# Mutational analysis of a minibinder against a Rap1a immunity protein domain

The starting binder covered a largely helical patch of nonpolar side chains, bordered by charged residues, on the Rap1a immunity protein domain-containing protein of Rhizobium mongolense. All structures and binding outcomes described here came from computation, and none was measured.

Target sequence, possibly a single domain of the protein: MQISLLIATMFVATVSSKLPEGFSMGGTLYVDCLSSREFVRGYVTGWLEKWGRDEYLARRNLETPPFRAERMVDGAYFGQSVGMNFCLPANVSAKEIADDLCRFLKANPAAHDAAGDDLMMVWMKGRFECNGR

Starting sequence of the 74-residue minibinder: QEKLSSDEIFYNFIAAVISFLIPLVQDLADKIKYEAFTGGSSGLKKIEKDFKKELKKRLKAIYDKFYEEYKKAQ

The two are predicted to dock like this:
Amino acid sequence: MQISLLIATMFVATVSSKLPEGFSMGGTLYVDCLSSREFVRGYVTGWLEKWGRDEYLARRNLETPPFRAERMVDGAYFGQSVGMNFCLPANVSAKEIADDLCRFLKANPAAHDAAGDDLMMVWMKGRFECNGR
Amino acid sequence: QEKLSSDEIFYNFIAAVISFLIPLVQDLADKIKYEAFTGGSSGLKKIEKDFKKELKKRLKAIYDKFYEEYKKAQ
Repeated sequence: MQISLLIATMFVATVSSKLPEGFSMGGTLYVDCLSSREFVRGYVTGWLEKWGRDEYLARRNLETPPFRAERMVDGAYFGQSVGMNFCLPANVSAKEIADDLCRFLKANPAAHDAAGDDLMMVWMKGRFECNGR
Repeated sequence: QEKLSSDEIFYNFIAAVISFLIPLVQDLADKIKYEAFTGGSSGLKKIEKDFKKELKKRLKAIYDKFYEEYKKAQ
């Protein structure tokens, strides 16, 4: 019976989960840019869909005439880091965003140490600034 | 019975200010990270200017909401 080995494996996995890292990192996304571009497109699409839902829920909370405590939770923006900080042009596709991301990762090795979700928010804000809107 | 008290309105105002400040500071941090990714520091003045502008804009919006609610409570 290998029960002790399973317990040790689960303990190591649990301790490792405390490290500050993402499922994807900038460096692993760059490798995917070279070998599996469709994965990067899927990653970008998934991130954008989650962002869109978070932005919708935040907007709805601001526009719904709720109990006053709910209006004060404009801090719904806090937990989401929502895309009120970047503006997508109307005709930009996930493929175009993924190709732009791959160009950025090629040019900027310093971004390879970032967790993928943080990289996406930081890069999207820099790439798609909301000028005067 | 139907209205918030002035104390509740003021408490709500303070909570709103804090709730807006946290994302604004995160946005500042994110823009500084972007400059670090690209090896630049030339955009730091613009980042500061934009932060100050957005801070004033958001505080004014929160204050205007508070003033309107305070007036209704009187």

The first of the binder's two helices made most of the interface. Its Tyr34, Phe37 and Thr38 gathered around target Phe104, while its Asp27 and Asp30 formed salt bridges with target Lys125 and its Lys33 paired with target Asp118. Each candidate was made by mutating the running best binder and was compared with it.

## 1. F13M and F37R

With F13M and F37R together, computed binding went down sharply. No reliable binding arrangement was found. Binder Phe13 had lacked a stable target contact, whereas binder Phe37 had rested against target Phe104, Ala111, Ala114 and Val122. Placing a charge in that nonpolar pocket was the likelier cause, although the mutations were not separated.

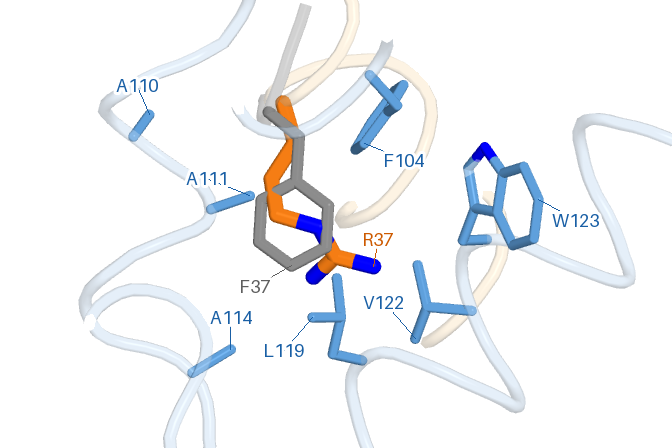
F37R overlaid on the earlier pose, with the old side chain gray, the new one orange and target residues, including Phe104, Ala111 and Val122, blue. Here and below, any dashes link polar atoms that lie close in one sampled model; a bond that most other predictions lack is treated as absent in the text.

## 2. R58H and K65R

The pair R58H and K65R was predicted to be harmless but brought no gain. Both lay on the binder's second helix, where position 58 had no persistent contact before or after, and position 65 lost only a glancing one with target Leu62. The binder shifted and added packing elsewhere, but the starting design remained the running best.

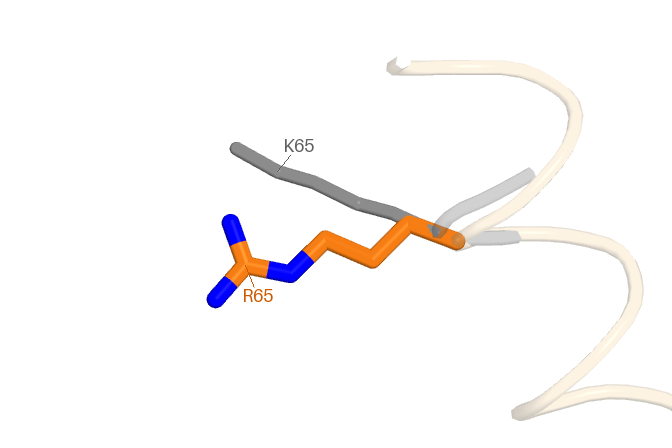
K65R, with the old binder overlaid on the new pose and no target residue near enough to draw.

## 3. F37W

Computed binding went up with F37W. In a shifted pose, binder Trp37 kept the contacts with target Phe104, Ala111, Ala114 and Val122 and also reached Ala110 and Leu119. The larger indole ring probably filled nonpolar space that phenylalanine had left open. The mutation was carried forward.

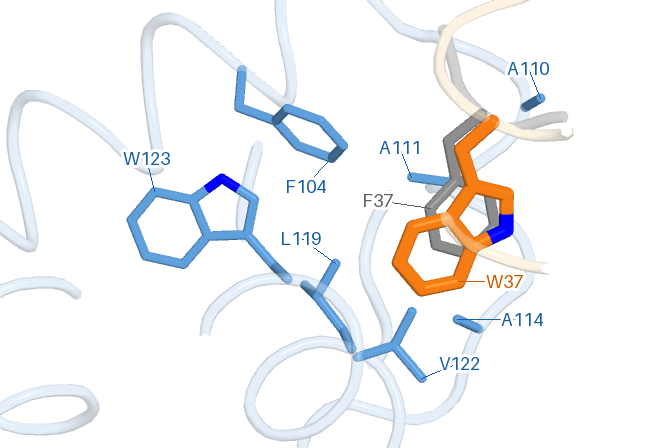
F37W among target Phe104, Ala110, Ala111, Ala114, Leu119, Val122 and Trp123.

## 4. R58Y

R58Y left computed binding essentially unchanged. Binder Arg58 had only grazed target Asn85, and the tyrosine found no lasting partner as the pose shifted. An aromatic ring apparently offered little at this peripheral site, and it was not retained.

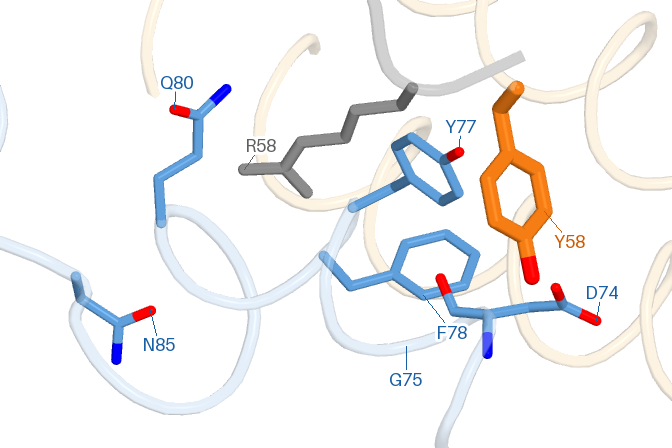
R58Y near target Tyr77, Phe78, Gln80 and Asn85.

## 5. R58G

R58G was expected neither to help nor to hurt. The faint contact with target Asn85 disappeared, and the binder moved so that its Ala15 met target Ala69 and its Ile18 and Ser19 met target Val73. Tolerance of histidine, tyrosine and glycine suggested that binder position 58 contributed little. The running best stood.

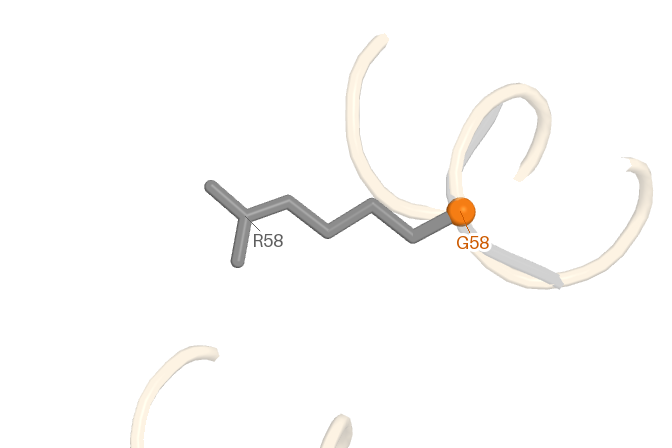
R58G, with the old binder superposed on the new pose and no target residue within drawing range.

## 6. P23I

P23I was predicted to be helpful. Binder Pro23, in the first helix, had made no consistent contact, but isoleucine settled against target Ala76. The pose shifted, bringing binder Asn12 onto target Met72 and binder Ala15 onto target Ala69, with a new backbone hydrogen bond between binder Ile22 and target Gln80.

Isoleucine supplies both nonpolar surface and the backbone amide hydrogen that proline lacks, so better packing and a more regular helix may each have contributed. P23I joined F37W in the running best.

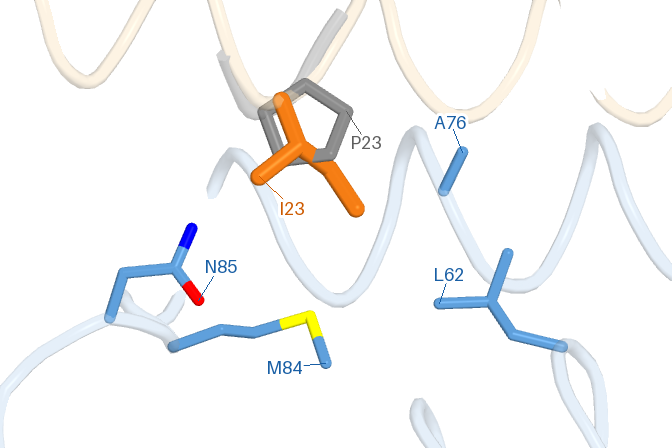
P23I near target Leu62, Ala76, Met84 and Asn85, with the old binder overlaid on the new pose.

## 7. E69K

Computed binding went down with E69K. Binder Glu69, on the second helix, had merely brushed target Phe67, and lysine held no stable contact. Binder Ile23 gained packing on target Gln80, while binder Asn12 left target Met72 and binder Ile22 lost its hydrogen bond. The local contacts did not explain the cost of this charge reversal.

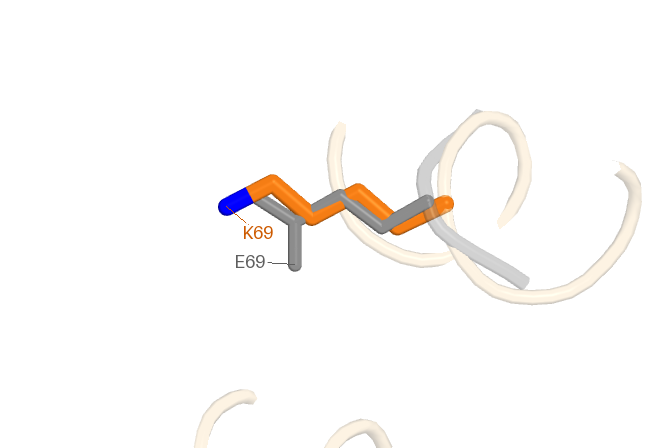
E69K, with the old binder placed on the new pose and no target residue close enough to show.

## 8. D30E

D30E was expected to hurt. Like the aspartate, binder Glu30 lay against target Val122 and formed a salt bridge with target Lys125, and it even avoided the nearby negative charge of target Asp118. However, the same contacts of binder Asn12 and Ile22 were lost as in the previous candidate. The longer side chain may have altered how the helix sat, but nothing local accounted for the decline.

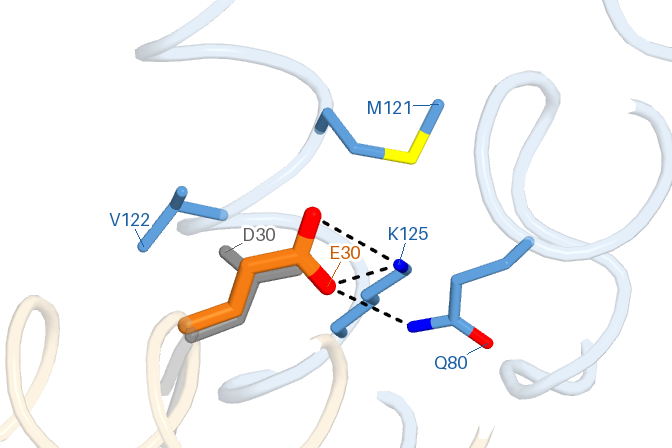
D30E beside target Gln80, Met121, Val122 and Lys125.

## 9. N12D and E69K

Combining N12D with E69K was predicted to be harmful. Binder Asn12 had hydrogen-bonded to the backbone of target Ala69 and leaned on target Met72, whereas aspartate only skimmed Ala69. Binder Lys69 again had no regular partner, and binder Asp27 lost its hydrogen bond to target Asn85. Since E69K was unfavorable alone, this candidate could not establish the effect of N12D.

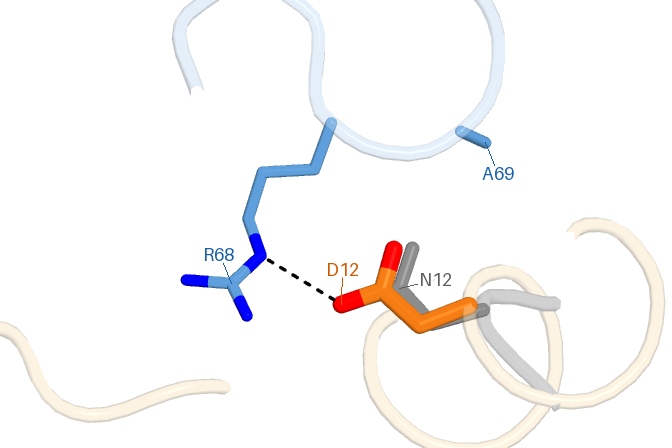
N12D near target Arg68 and Ala69, with the old binder overlaid on the new pose.

## 10. N12D

On its own, N12D sent computed binding down. Binder Asp12 kept the hydrogen bond to target Ala69, exchanged target Met72 for Phe67 and Arg68, and formed a salt bridge with that arginine. Farther along the helix, however, binder Asp27 lost its bonds to target Asn85 and Lys125, and binder Ile22 its bond to target Gln80. The new ion pair seemingly did not compensate for these distant losses.

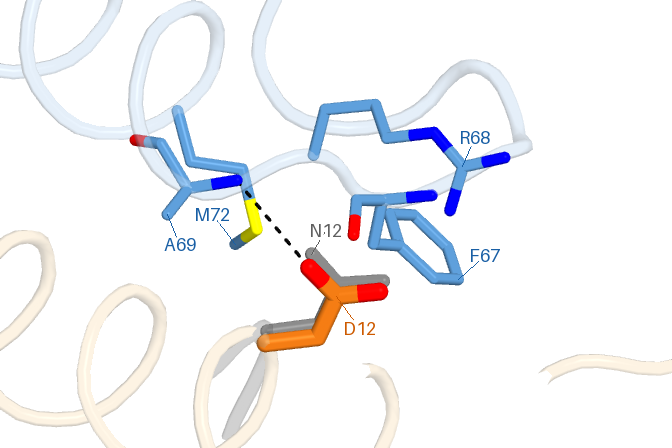
N12D with target Phe67, Arg68, Ala69 and Met72.

## 11. W37L

W37L was predicted to be very harmful. Binder Leu37 still touched target Phe104, Ala111 and Val122 but no longer reached Ala110, Ala114 or Leu119, and hydrogen bonds to target Gln80 and Asn85 disappeared elsewhere. Together with F37W, this implied that nonpolar character alone was insufficient and that the pocket favored a large aromatic ring.

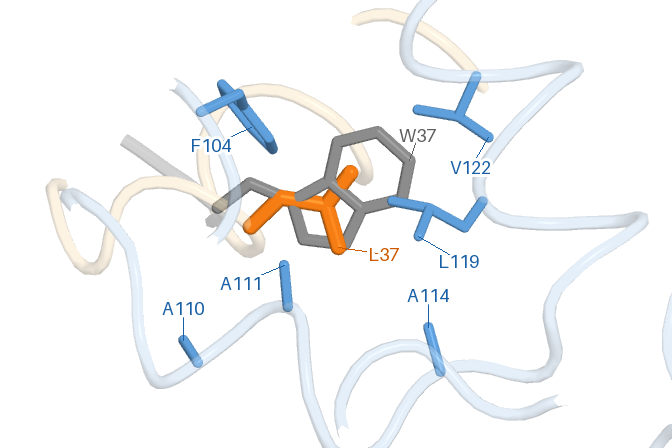
W37L among target Phe104, Ala110, Ala111, Ala114, Leu119 and Val122, with the old binder superposed on the new pose.

## 12. D27E

After D27E, computed binding went down. Binder Glu27 kept the hydrogen bond to target Asn85 and packed against that residue, but the salt bridge to target Lys125 was gone. Binder Val25 gained contact with target Phe11, while binder Asn12 and Ile22 lost interactions. Because the charge was unchanged, the shorter aspartate probably had the better geometry for engaging both partners.

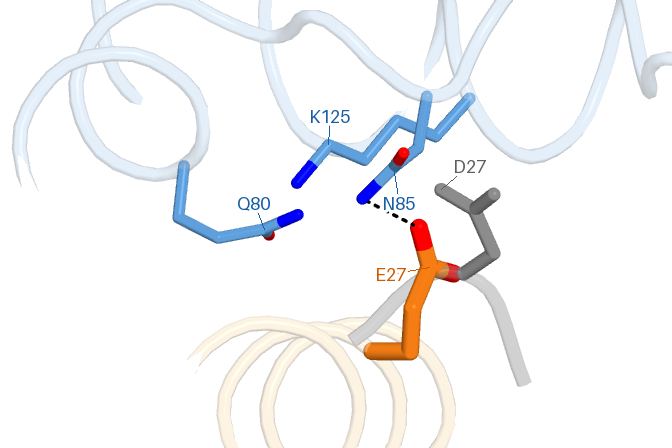
D27E with target Gln80, Asn85 and Lys125.

## 13. I22G and K57L

Together, I22G and K57L were expected to hurt. Binder Ile22 had lain across target Ala76, Tyr77 and Gln80, and glycine preserved only the backbone hydrogen bond. On the second helix, binder Leu57 could not replace the lysine's hydrogen bond to the backbone of target Arg133. Either loss, or the flexibility of glycine within a helix, could have outweighed the contacts gained elsewhere.

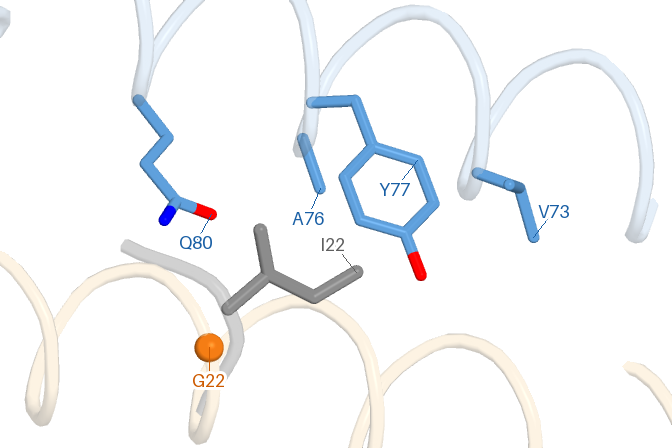
I22G facing target Val73, Ala76, Tyr77 and Gln80.

## 14. A15G and T38V

Computed binding went up when A15G and T38V were combined. Binder Ala15 had rested on target Ala69, while glycine lightly touched Ala69, Met72 and Val73. Binder Val38 met target Phe104, as threonine had. Binder Leu4 and Asn12 gained packing on target Arg68, and binder Tyr11 on target Ala69.

Glycine may have let the helix approach more closely, and replacing a hydroxyl with a methyl may have suited the target's aromatic ring, but neither mutation was tested alone. Binder Asn12 again left target Met72 and binder Ile22 lost its hydrogen bond, so those interactions were apparently dispensable. Both mutations entered the running best.

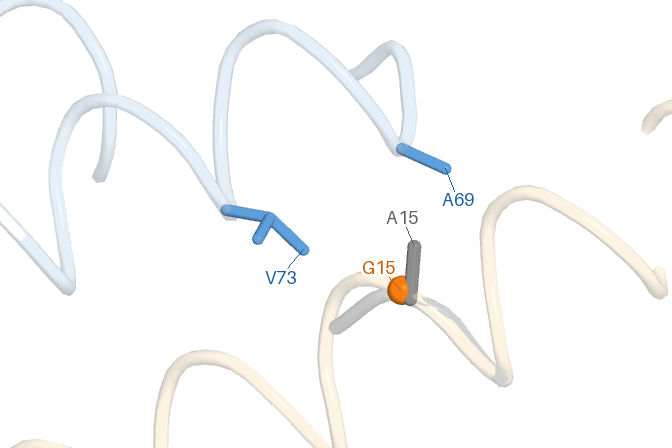
A15G opposite target Ala69 and Val73, with the old binder overlaid on the new pose.

## 15. Q26G and A29K

Computed binding held about level with Q26G and A29K. Binder position 26 went from packing on target Gln80 to light contact with Gln80 and Lys125, and binder position 29 lost its marginal contact with target Phe11 and Thr14. Binder Ile23 traded target Gly79 and Gln80 for Leu62. Neither replaced side chain appeared essential, and the pair was not kept.

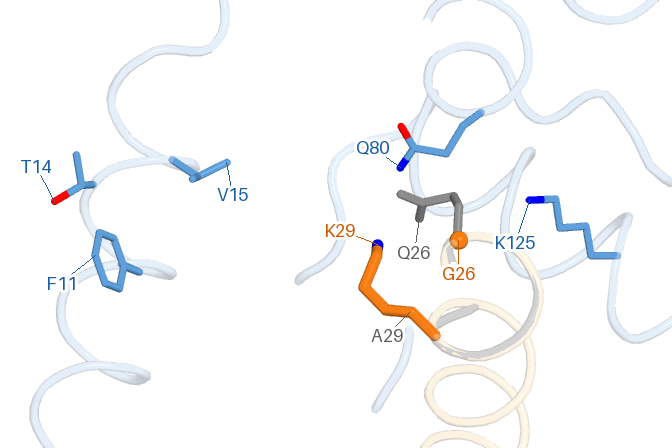
Q26G and A29K near target Phe11, Thr14, Val15, Gln80 and Lys125.

## 16. D27Y and K33R

D27Y with K33R was expected to hurt substantially. Binder Tyr27 lost the aspartate's bonds to target Asn85 and Lys125 and only grazed target Gln80. Binder Arg33 preserved the lysine's contacts with target Asp118 and Val122, while binder Leu4 and Asn12 came away from target Arg68. The contacts pointed toward D27Y, although this candidate alone could not assign the cause.

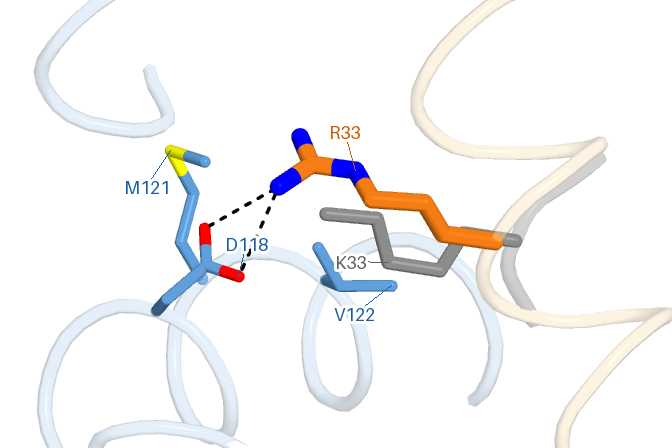
K33R beside target Asp118, Met121 and Val122.

## 17. N12Y and F51W

With N12Y and F51W, computed binding went down steeply. Binder Tyr12 gave up the asparagine's contacts with target Arg68 and Ala69 for a slight touch on target Phe67, and binder Ala16 and Ser19 lost their packing on target Met72. Binder position 51 had no sustained target contact in either form. Tyrosine may have been too bulky for the interface, or tryptophan may have disturbed the binder's own fold.

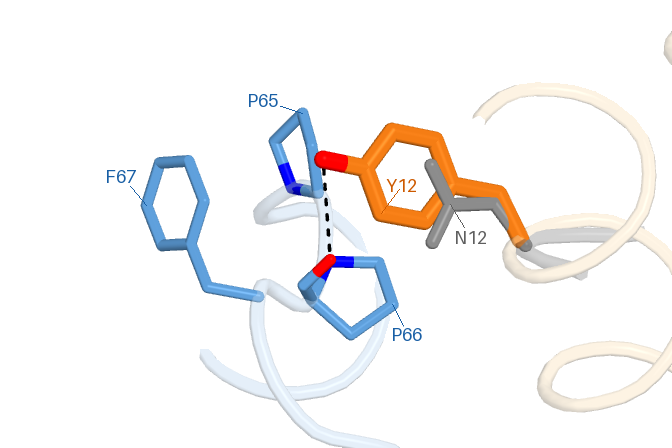
N12Y near target Pro65, Pro66 and Phe67, with the old binder placed on the new pose.

## 18. K33R

K33R alone was predicted to be harmless, with no clear benefit. Arginine maintained the salt bridge to target Asp118 and the packing on target Val122, and binder Asn12 added contact with target Phe67. Either positive side chain therefore seemed adequate, which implicated D27Y in the large decline of candidate 16. K33R was not carried forward.

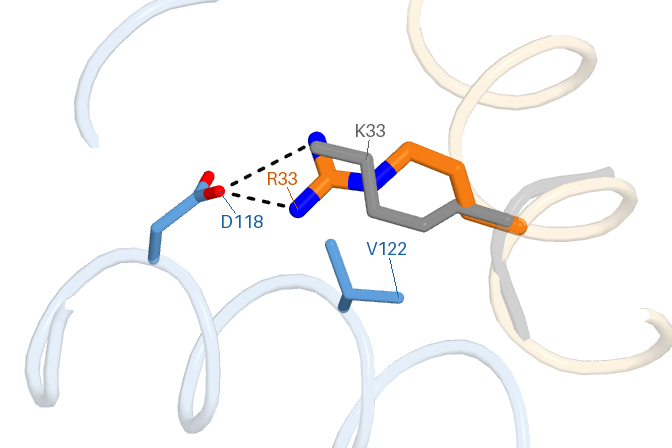
K33R with target Asp118 and Val122.

## The final design and the target's preferences

Candidate 14, carrying A15G, P23I, F37W and T38V, was the best overall. Its computed binding was far above that of the starting design, and its interface was predicted with confidence.

Final sequence: QEKLSSDEIFYNFIGAVISFLIILVQDLADKIKYEAWVGGSSGLKKIEKDFKKELKKRLKAIYDKFYEEYKKAQ

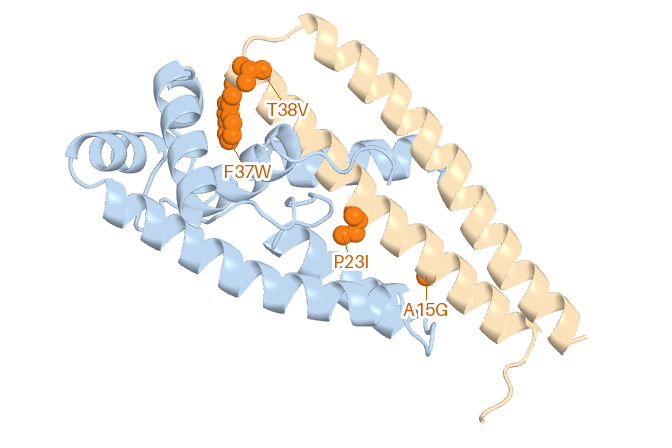
The final complex, with the target pale blue, the binder pale orange and the side chains that differ from the start as orange spheres.

The predictions favored a long helix anchored by tryptophan at binder position 37, in the pocket bounded by target Phe104, Leu119 and Val122, with binder Tyr34 and Val38 alongside. Near the middle of the helix they favored branched nonpolar side chains against target Ala76, with direct evidence for binder Ile23 and weaker evidence for Ile22. Binder Gly15 and Val38 were supported only as a pair.

Among the polar contacts, the predictions favored short acidic side chains at binder positions 27 and 30, facing target Lys125, and lysine or arginine at binder position 33, facing target Asp118. Neutral asparagine was preferred at binder position 12, beside the backbone of target Ala69. Binder position 58 accepted varied side chains without benefit.

The binder changes predicted to be worth avoiding were leucine at position 37, glutamate at 27 or 30, aspartate at 12 and lysine at 69. Paired mutations also argued against tyrosine at 27 and, less certainly, against a charge at 37, glycine at 22 and a bulky ring at 12.